Editing a minibinder for ribosomal protein bS6

The starting design is a 63-residue minibinder that lays two helices across the beta sheet of its target, the bacterial small ribosomal subunit protein bS6.

Target sequence: MRPYELMVLIHPDTEEVKAQVDEISEVIKGLGGEFLKADIWGKRRLAYPVNKQIEGYYALLDFNLEPSKVSEIDRLLKLRDRVLRHLIVRLDEE

Starting design: DSENEGYIAMFFEALEFFKKEKDKEKKKRLFKLIKAAAEKIKTDDKKLKKKIKSDIEKAAKLL

The two are predicted to dock like this:
């Protein structure tokens, strides 16, 4: 397993942002990953509109996962209606 | 491009959190996010390209 961090932008109309973050953590665990923590930044005004939204929630999720499973996380996150954008980085690379 | 605008938004947001973050380990991780977002941005806007490059250079000095 290798260490990753996910930055996710969640739709501003989301009633339970922590529930959305928890669901993403379950996706990670379902692929054999180890969820470590999440940091929810709260609702913020966006520097640029995203899918016509001018606000959104940001969260950072830290986890360990097999590198071969990262494309599947990417695919599954794209399917979630409340996830507007996401970005995954591998922490043990430059 | 709505996807491109998303990465631009993520770049500037990660940068804002980087500037406020006091924990050096977390700053390093936020810097990785800043660079990753920048790599995904595809733009012909020379002013934006220059600003992104400048912001990354300034952020690197604060690590």
């Amino acid at each position: 397993m290798r260490p990753y961090e996910l930055m996710v932008l969640i739709h501003p109309d989301t009633e339970e942002v922590k529930a959305q973050v928890d669901e993403i953590s379950e996706v990670i665990k379902g692929l054999g990953g180890e969820f470590l923590k999440a940091d929810i930044w709260g609702k913020r005004r966006l520097a640029y509109p995203v899918n016509k939204q001018i606000e959104g929630y940001y969260a950072l999720l830290d986890f360990n996962l097999e590198p071969s499973k990262v494309s599947e996380i990417d695919r599954l996150l794209k399917l979630r209606d409340r996830v507007l954008r996401h970005l995954i980085v591998r922490l043990d690379e430059e | 491009d709505s996807e491109n605008e998303g990465y631009i938004a993520m770049f500037f947001e990660a940068l804002e959190f980087f500037k406020k973050e006091k924990d050096k380990e977390k700053k390093k991780r936020l810097f990785k996010l800043i660079k990753a977002a920048a790599e995904k941005i595809k733009t012909d806007d020379k002013k934006l390209k220059k600003k992104i490059k400048s912001d990354i250079e300034k952020a690197a000095k604060l690590l």

On the binder's first helix, Met10 sits among the target's Met7, Arg85, His86 and Leu87, Glu13 forms a salt bridge with target Arg44, and Ile8 and Phe12 lean on Tyr48 in a target loop. On the second helix, Leu33 covers target Met7, Leu60 and Val89, while Arg29 pairs with target Glu5 and Asp62.

All structures and binding outcomes here come from computation, not experiment. Each step edits the working design, meaning the best one so far.

1. Lys32→Trp lowers predicted affinity relative to the starting design. The lysine, on the second helix, rests against target Leu91 and hydrogen-bonds to the backbone of target Glu93. Tryptophan keeps the first contact but loses the bond, apparently offering nothing in return. Lys32 stays.

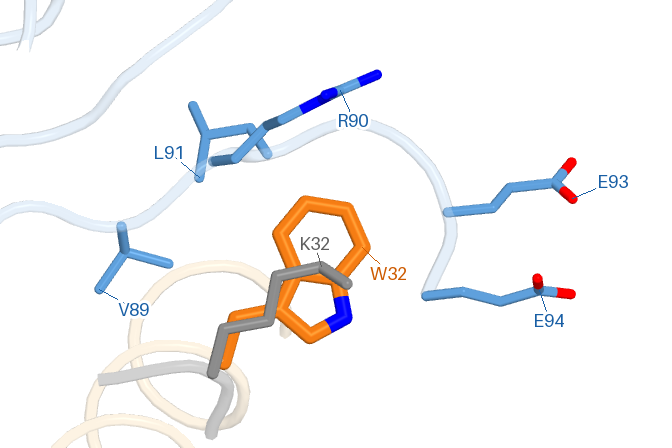
Lys32→Trp near target Leu91 and Glu93, with the old side chain gray, the new one orange and target residues blue. In every panel, a dashed line is a polar contact in that particular model; only those that persist from model to model count as bonds in the text.

2. For Ile8→Tyr/Phe17→Trp/Ala36→Met, the computed change in binding is negligible. Tyr8 only grazes target Tyr48, Trp17 keeps target Trp41 but loses Arg44, and Met36 trades target Leu87 for Val89. The larger side chains seem to rearrange the interface without improving it, and the set is dropped.

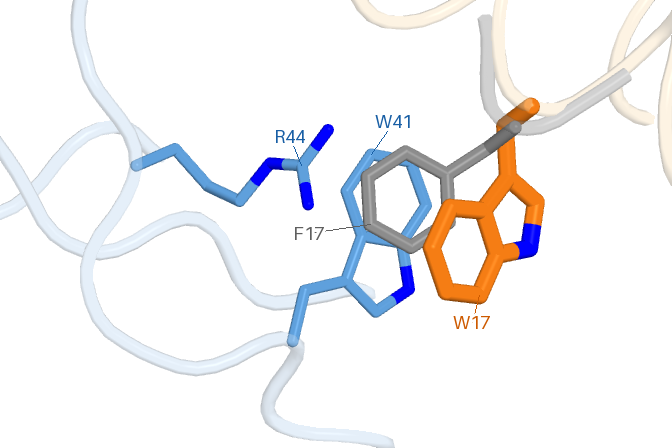
Phe17→Trp beside target Trp41 and Arg44.

3. With Lys40→Leu, modelled binding comes out about equal to the working design's. The lysine lies against target Leu87 from the second helix, whereas leucine hardly reaches it. That contact probably contributes little, and the edit is not kept.

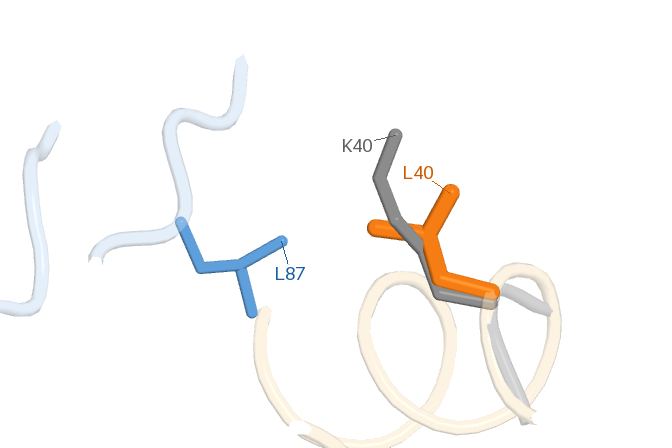
Lys40→Leu beside target Leu87.

4. Ser2→Gln/Glu13→Tyr/Leu33→Tyr is predicted to impair binding severely. Gln2 keeps a backbone hydrogen bond with target Arg85 but loses serine's additional bond, and Tyr13 gives up the salt bridge to target Arg44. Tyr33 adds a hydrogen bond to target Glu5, yet binder Ala14 loses touch with target Met7. The rings may be propping the helices away from the sheet, though no single edit can be blamed. All three are discarded.

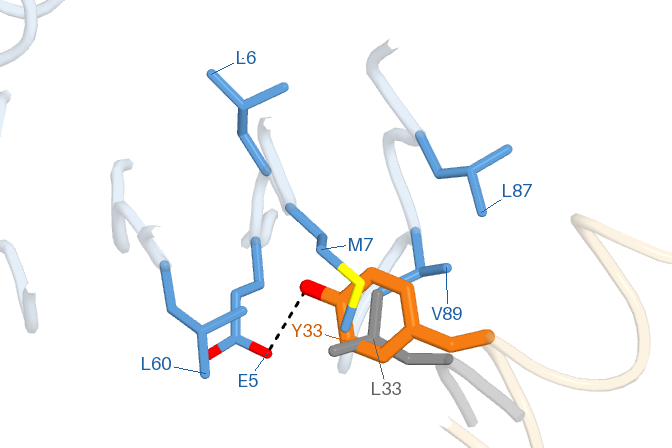
Leu33→Tyr among target Glu5, Met7, Leu60, Leu87 and Val89.

5. With Ala36→Trp in place, expected binding is far weaker than for the working design. Alanine touches target Leu87; tryptophan also reaches Val89 and hydrogen-bonds to the backbone of Ile88 on the same strand. However, binder Leu33 loses target Met7 and binder Arg29 loses target Leu91, suggesting that the bulky ring gains its contacts at its neighbours' expense. Ala36 stays.

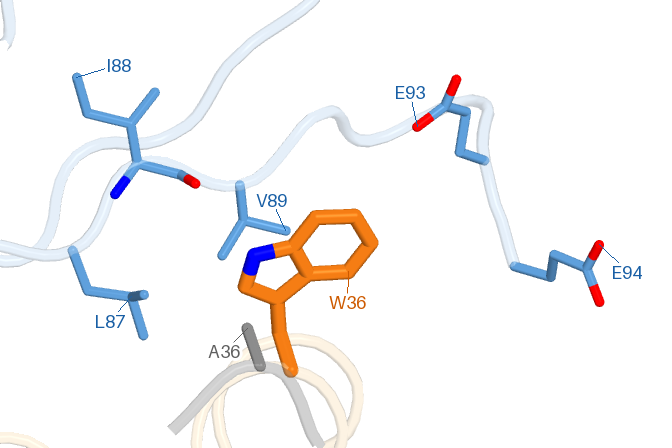
Ala36→Trp beside target Leu87, Ile88 and Val89.

6. Glu3→Gln/Tyr7→Met/Met10→Leu diminishes predicted affinity. Along the first helix, Gln3 lets go of target Arg85, Met7 settles onto target Leu87, and Leu10 adds target Tyr58 to methionine's contacts. Elsewhere, the salt bridge between binder Glu13 and target Arg44 disappears. The effects cannot be separated, and the set is left behind.

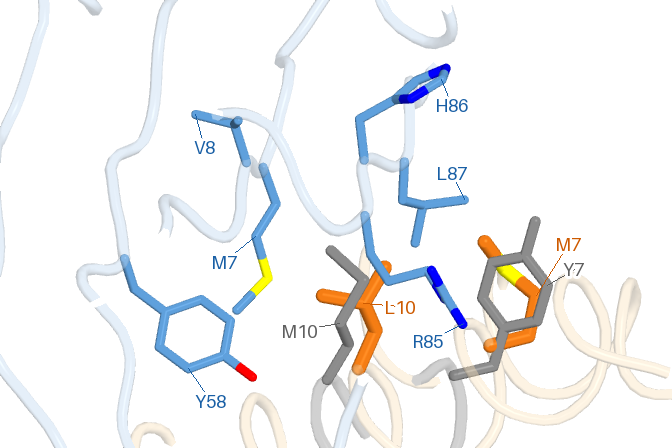
Met10→Leu and Tyr7→Met near target Met7, Tyr58, Arg85 and Leu87.

7. For Glu5→Leu/Lys32→Gly/Leu33→Ile, the computed change in binding is a decrease. Leu5 gains a firmer contact with target Tyr48, and Ile33 keeps leucine's partners. Gly32 loses both target Leu91 and the bond to Glu93. Glycine also tends to destabilize helices, making it a plausible but unproven culprit. None is kept.

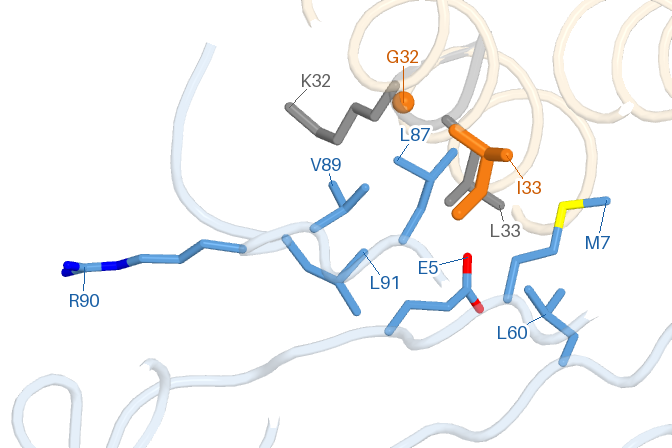
Leu33→Ile and Lys32→Gly near target Met7, Leu60, Val89 and Leu91.

8. With Glu5→Tyr/Leu33→Trp/Lys35→His, modelled binding comes out far weaker. Tyr5 and His35 find no lasting partner, where the old residues only brushed the target. Trp33 leaves target Val89 and picks up target Glu5 and Leu87, while binder Ala14 again loses target Met7. As in step 4, a large ring at position 33 may be too much, though the edit is not isolated. The set is dropped.

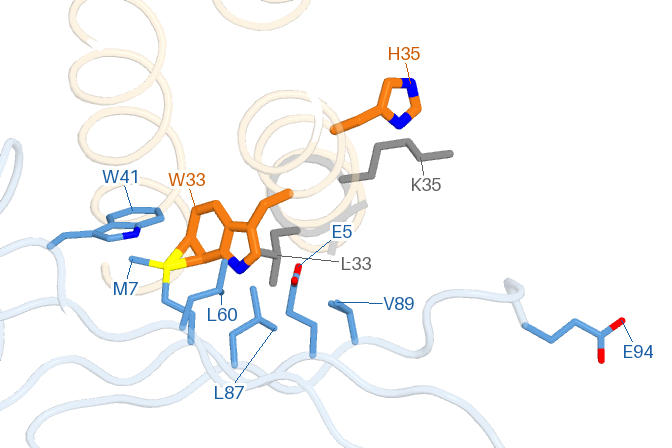
Leu33→Trp and Lys35→His with target Glu5, Met7, Leu60, Leu87 and Glu94.

9. Ala37→Asp is a predicted impairment. Alanine, on the second helix, just skims target Leu87, and aspartate presses against it. Placing a carboxylate beside a hydrophobic side chain, without a charged partner, probably costs more in lost hydration than the contact repays. Ala37 stays.

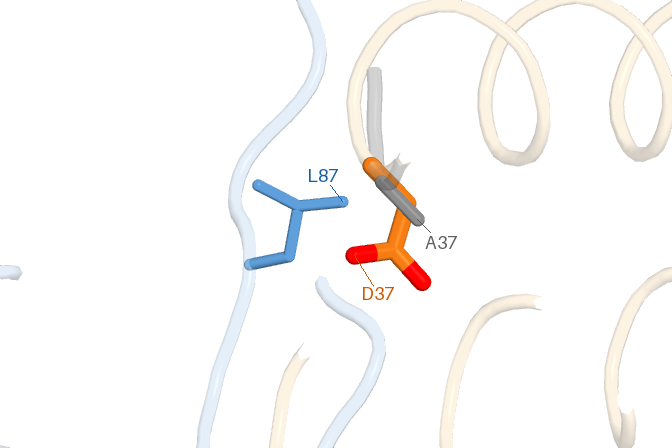
Ala37→Asp beside target Leu87.

10. With Glu13→Ser in place, expected binding is stronger than for the working design. Glutamate lies against target Trp41, Arg44 and Tyr58. Serine keeps only Tyr58 and hydrogen-bonds to it, while binder Ala9 now meets target Tyr48. A small side chain may let the first helix seat better, outweighing the lost salt bridge. The edit is carried forward.

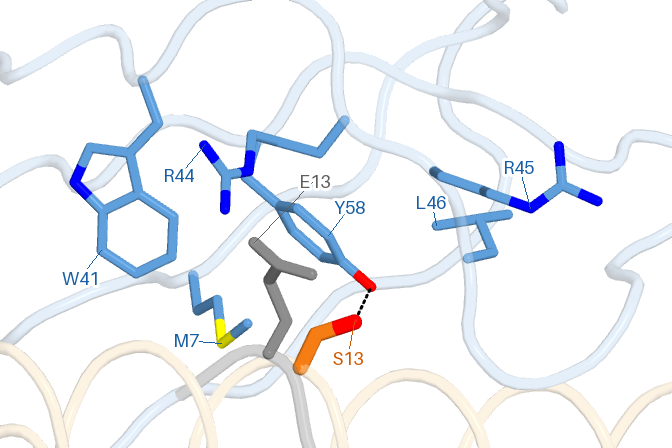
Glu13→Ser among target Trp41, Arg44 and Tyr58.

11. Phe11→Tyr/Ala14→Leu/Phe17→Trp improves predicted affinity. Position 11 has no stable target contact either way. Leu14 exchanges alanine's contact with target Met7 for light touches on Met7, Tyr58 and Leu87, and Trp17 covers target Trp41, Arg44 and Tyr58, as phenylalanine did. Binder Ser13 loses its hydrogen bond, but binder Glu3 now pairs with target Lys78, and binder Tyr7 engages target Arg85 and His86. The edited residues' own contacts do not explain the gain. All three join the working design.

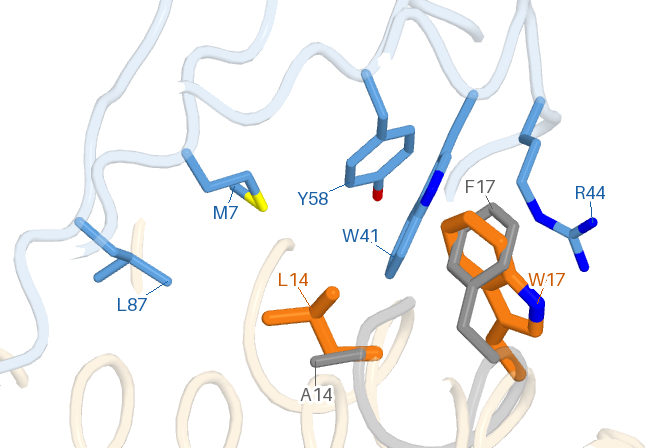
Phe17→Trp and Ala14→Leu near target Met7, Trp41, Arg44 and Tyr58.

12. For Arg29→Phe, the computed change in binding is a large decrease. In the working design, this second-helix arginine forms salt bridges with target Glu5 and Asp39, despite target Lys37 nearby. Phenylalanine touches target Glu5, Trp41 and Leu60 but cannot pair with the acids, which likely explains the drop. Arg29 stays.

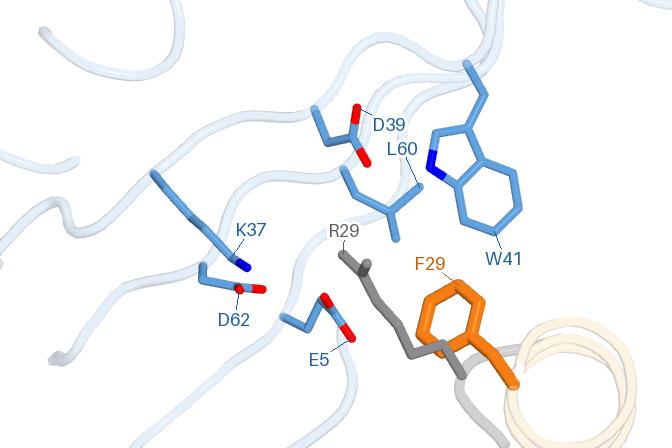
Arg29→Phe among target Glu5, Lys37, Asp39, Trp41 and Leu60.

13. With Met10→Leu, modelled binding comes out stronger. Leucine keeps target Met7 and Leu87, gives up target Leu9 and Arg85, and gains Tyr58, which binder Leu14 now also rests against. Its compact, branched shape may fit this patch better than flexible methionine. The loss in step 6 therefore probably reflects the accompanying edits or the earlier background. Leu10 is carried forward.

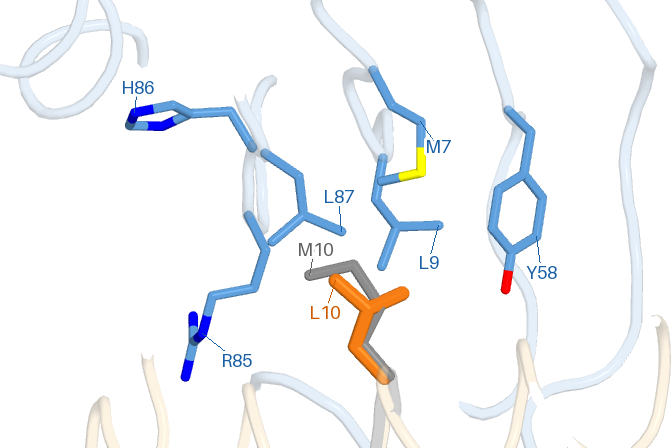
Met10→Leu among target Met7, Leu9, Tyr58, Arg85 and Leu87.

14. Ala9→Phe is predicted to be a major impairment. Alanine sits against the target's loop at Tyr48, and phenylalanine extends to Pro49 as well. Meanwhile, binder Leu10 loses target Met7, and binder Asp1 loses its hydrogen bond to the backbone of target Asn51. The ring may act as a wedge between helix and loop. Ala9 stays.

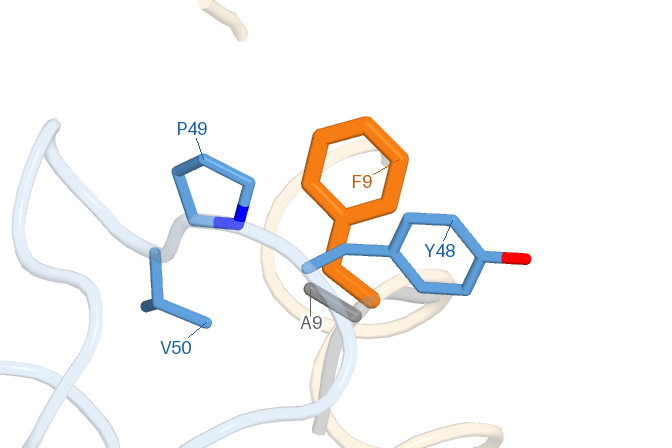
Ala9→Phe beside target Tyr48, Pro49 and Val50.

15. With Leu14→Gln in place, expected binding is about the same as for the working design. Glutamine retains the contact with target Tyr58 and adds a hydrogen bond to it. Binder Trp17 gains target Arg45 and Leu46 but loses Trp41, and binder Leu10 loses target Tyr58. Gains and losses appear to cancel, so Leu14 remains.

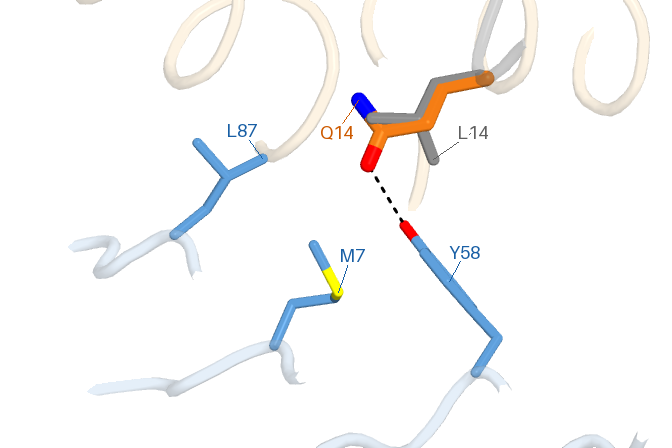
Leu14→Gln near target Met7, Tyr58 and Leu87.

16. Leu10→Tyr sharply reduces predicted affinity. Tyrosine keeps leucine's partners and adds target Leu9 and Arg85, while binder Asp1 loses its bond to target Asn51. The contacts alone do not explain so large a drop, but a rigid ring with an unpaired hydroxyl may fit poorly here. Leu10 stays.

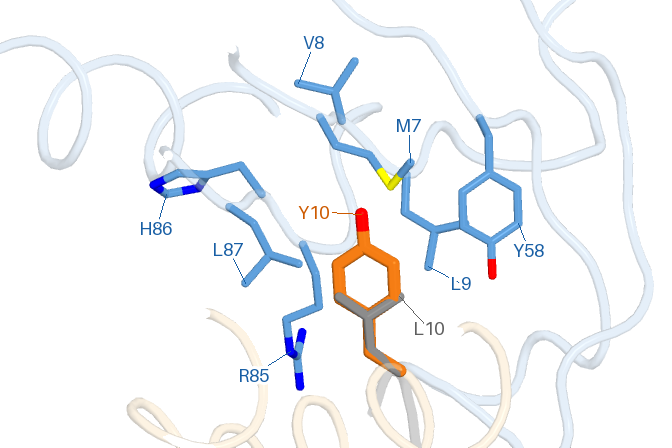
Leu10→Tyr among target Met7, Leu9, Tyr58, Arg85 and Leu87.

The best design overall is the one from step 13, carrying Met10→Leu/Phe11→Tyr/Glu13→Ser/Ala14→Leu/Phe17→Trp, all on the first helix. It is predicted to bind far better than the start, and its interface is modelled with confidence.

Final design: DSENEGYIALYFSLLEWFKKEKDKEKKKRLFKLIKAAAEKIKTDDKKLKKKIKSDIEKAAKLL

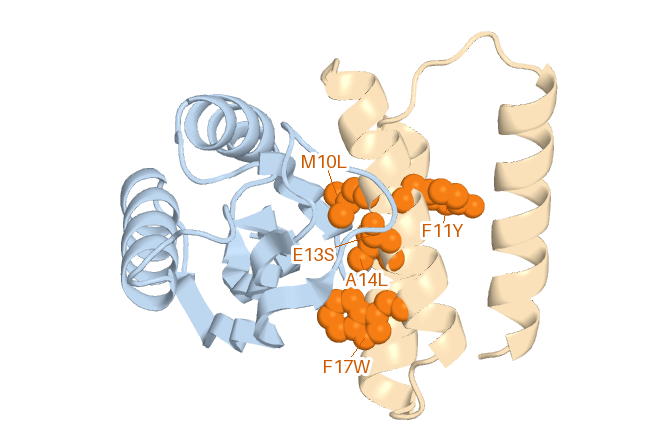
The final complex, with the target pale blue, the binder pale orange and side chains that differ from the start as orange spheres.

The predictions favor a binder that covers the target's Met7, Tyr58 and Leu87 with medium-sized aliphatic side chains, here Leu10 and Leu33. They also favor small residues close by: alanine at binder position 9 against target Tyr48, alanines at 36 and 37 over target Leu87, and serine at 13, which ends up hydrogen-bonded to the backbone of target Ala47.

Around this centre, the favored design holds Arg29 against the target's acidic Glu5 and Asp39, an aromatic ring at position 17 against target Trp41, and lysine at 32. Binder Tyr7 lies along target Arg85 to Leu87. Positions 14 and 40 of the binder look more forgiving, accepting glutamine and leucine respectively.

The predictions argue against large rings at binder positions 9, 10, 32, 36 and probably 33, an acid at 37, and removing the charge at 29. Several bulky edits touch more of the target yet lower predicted affinity, so a close fit appears to matter more here than added contact.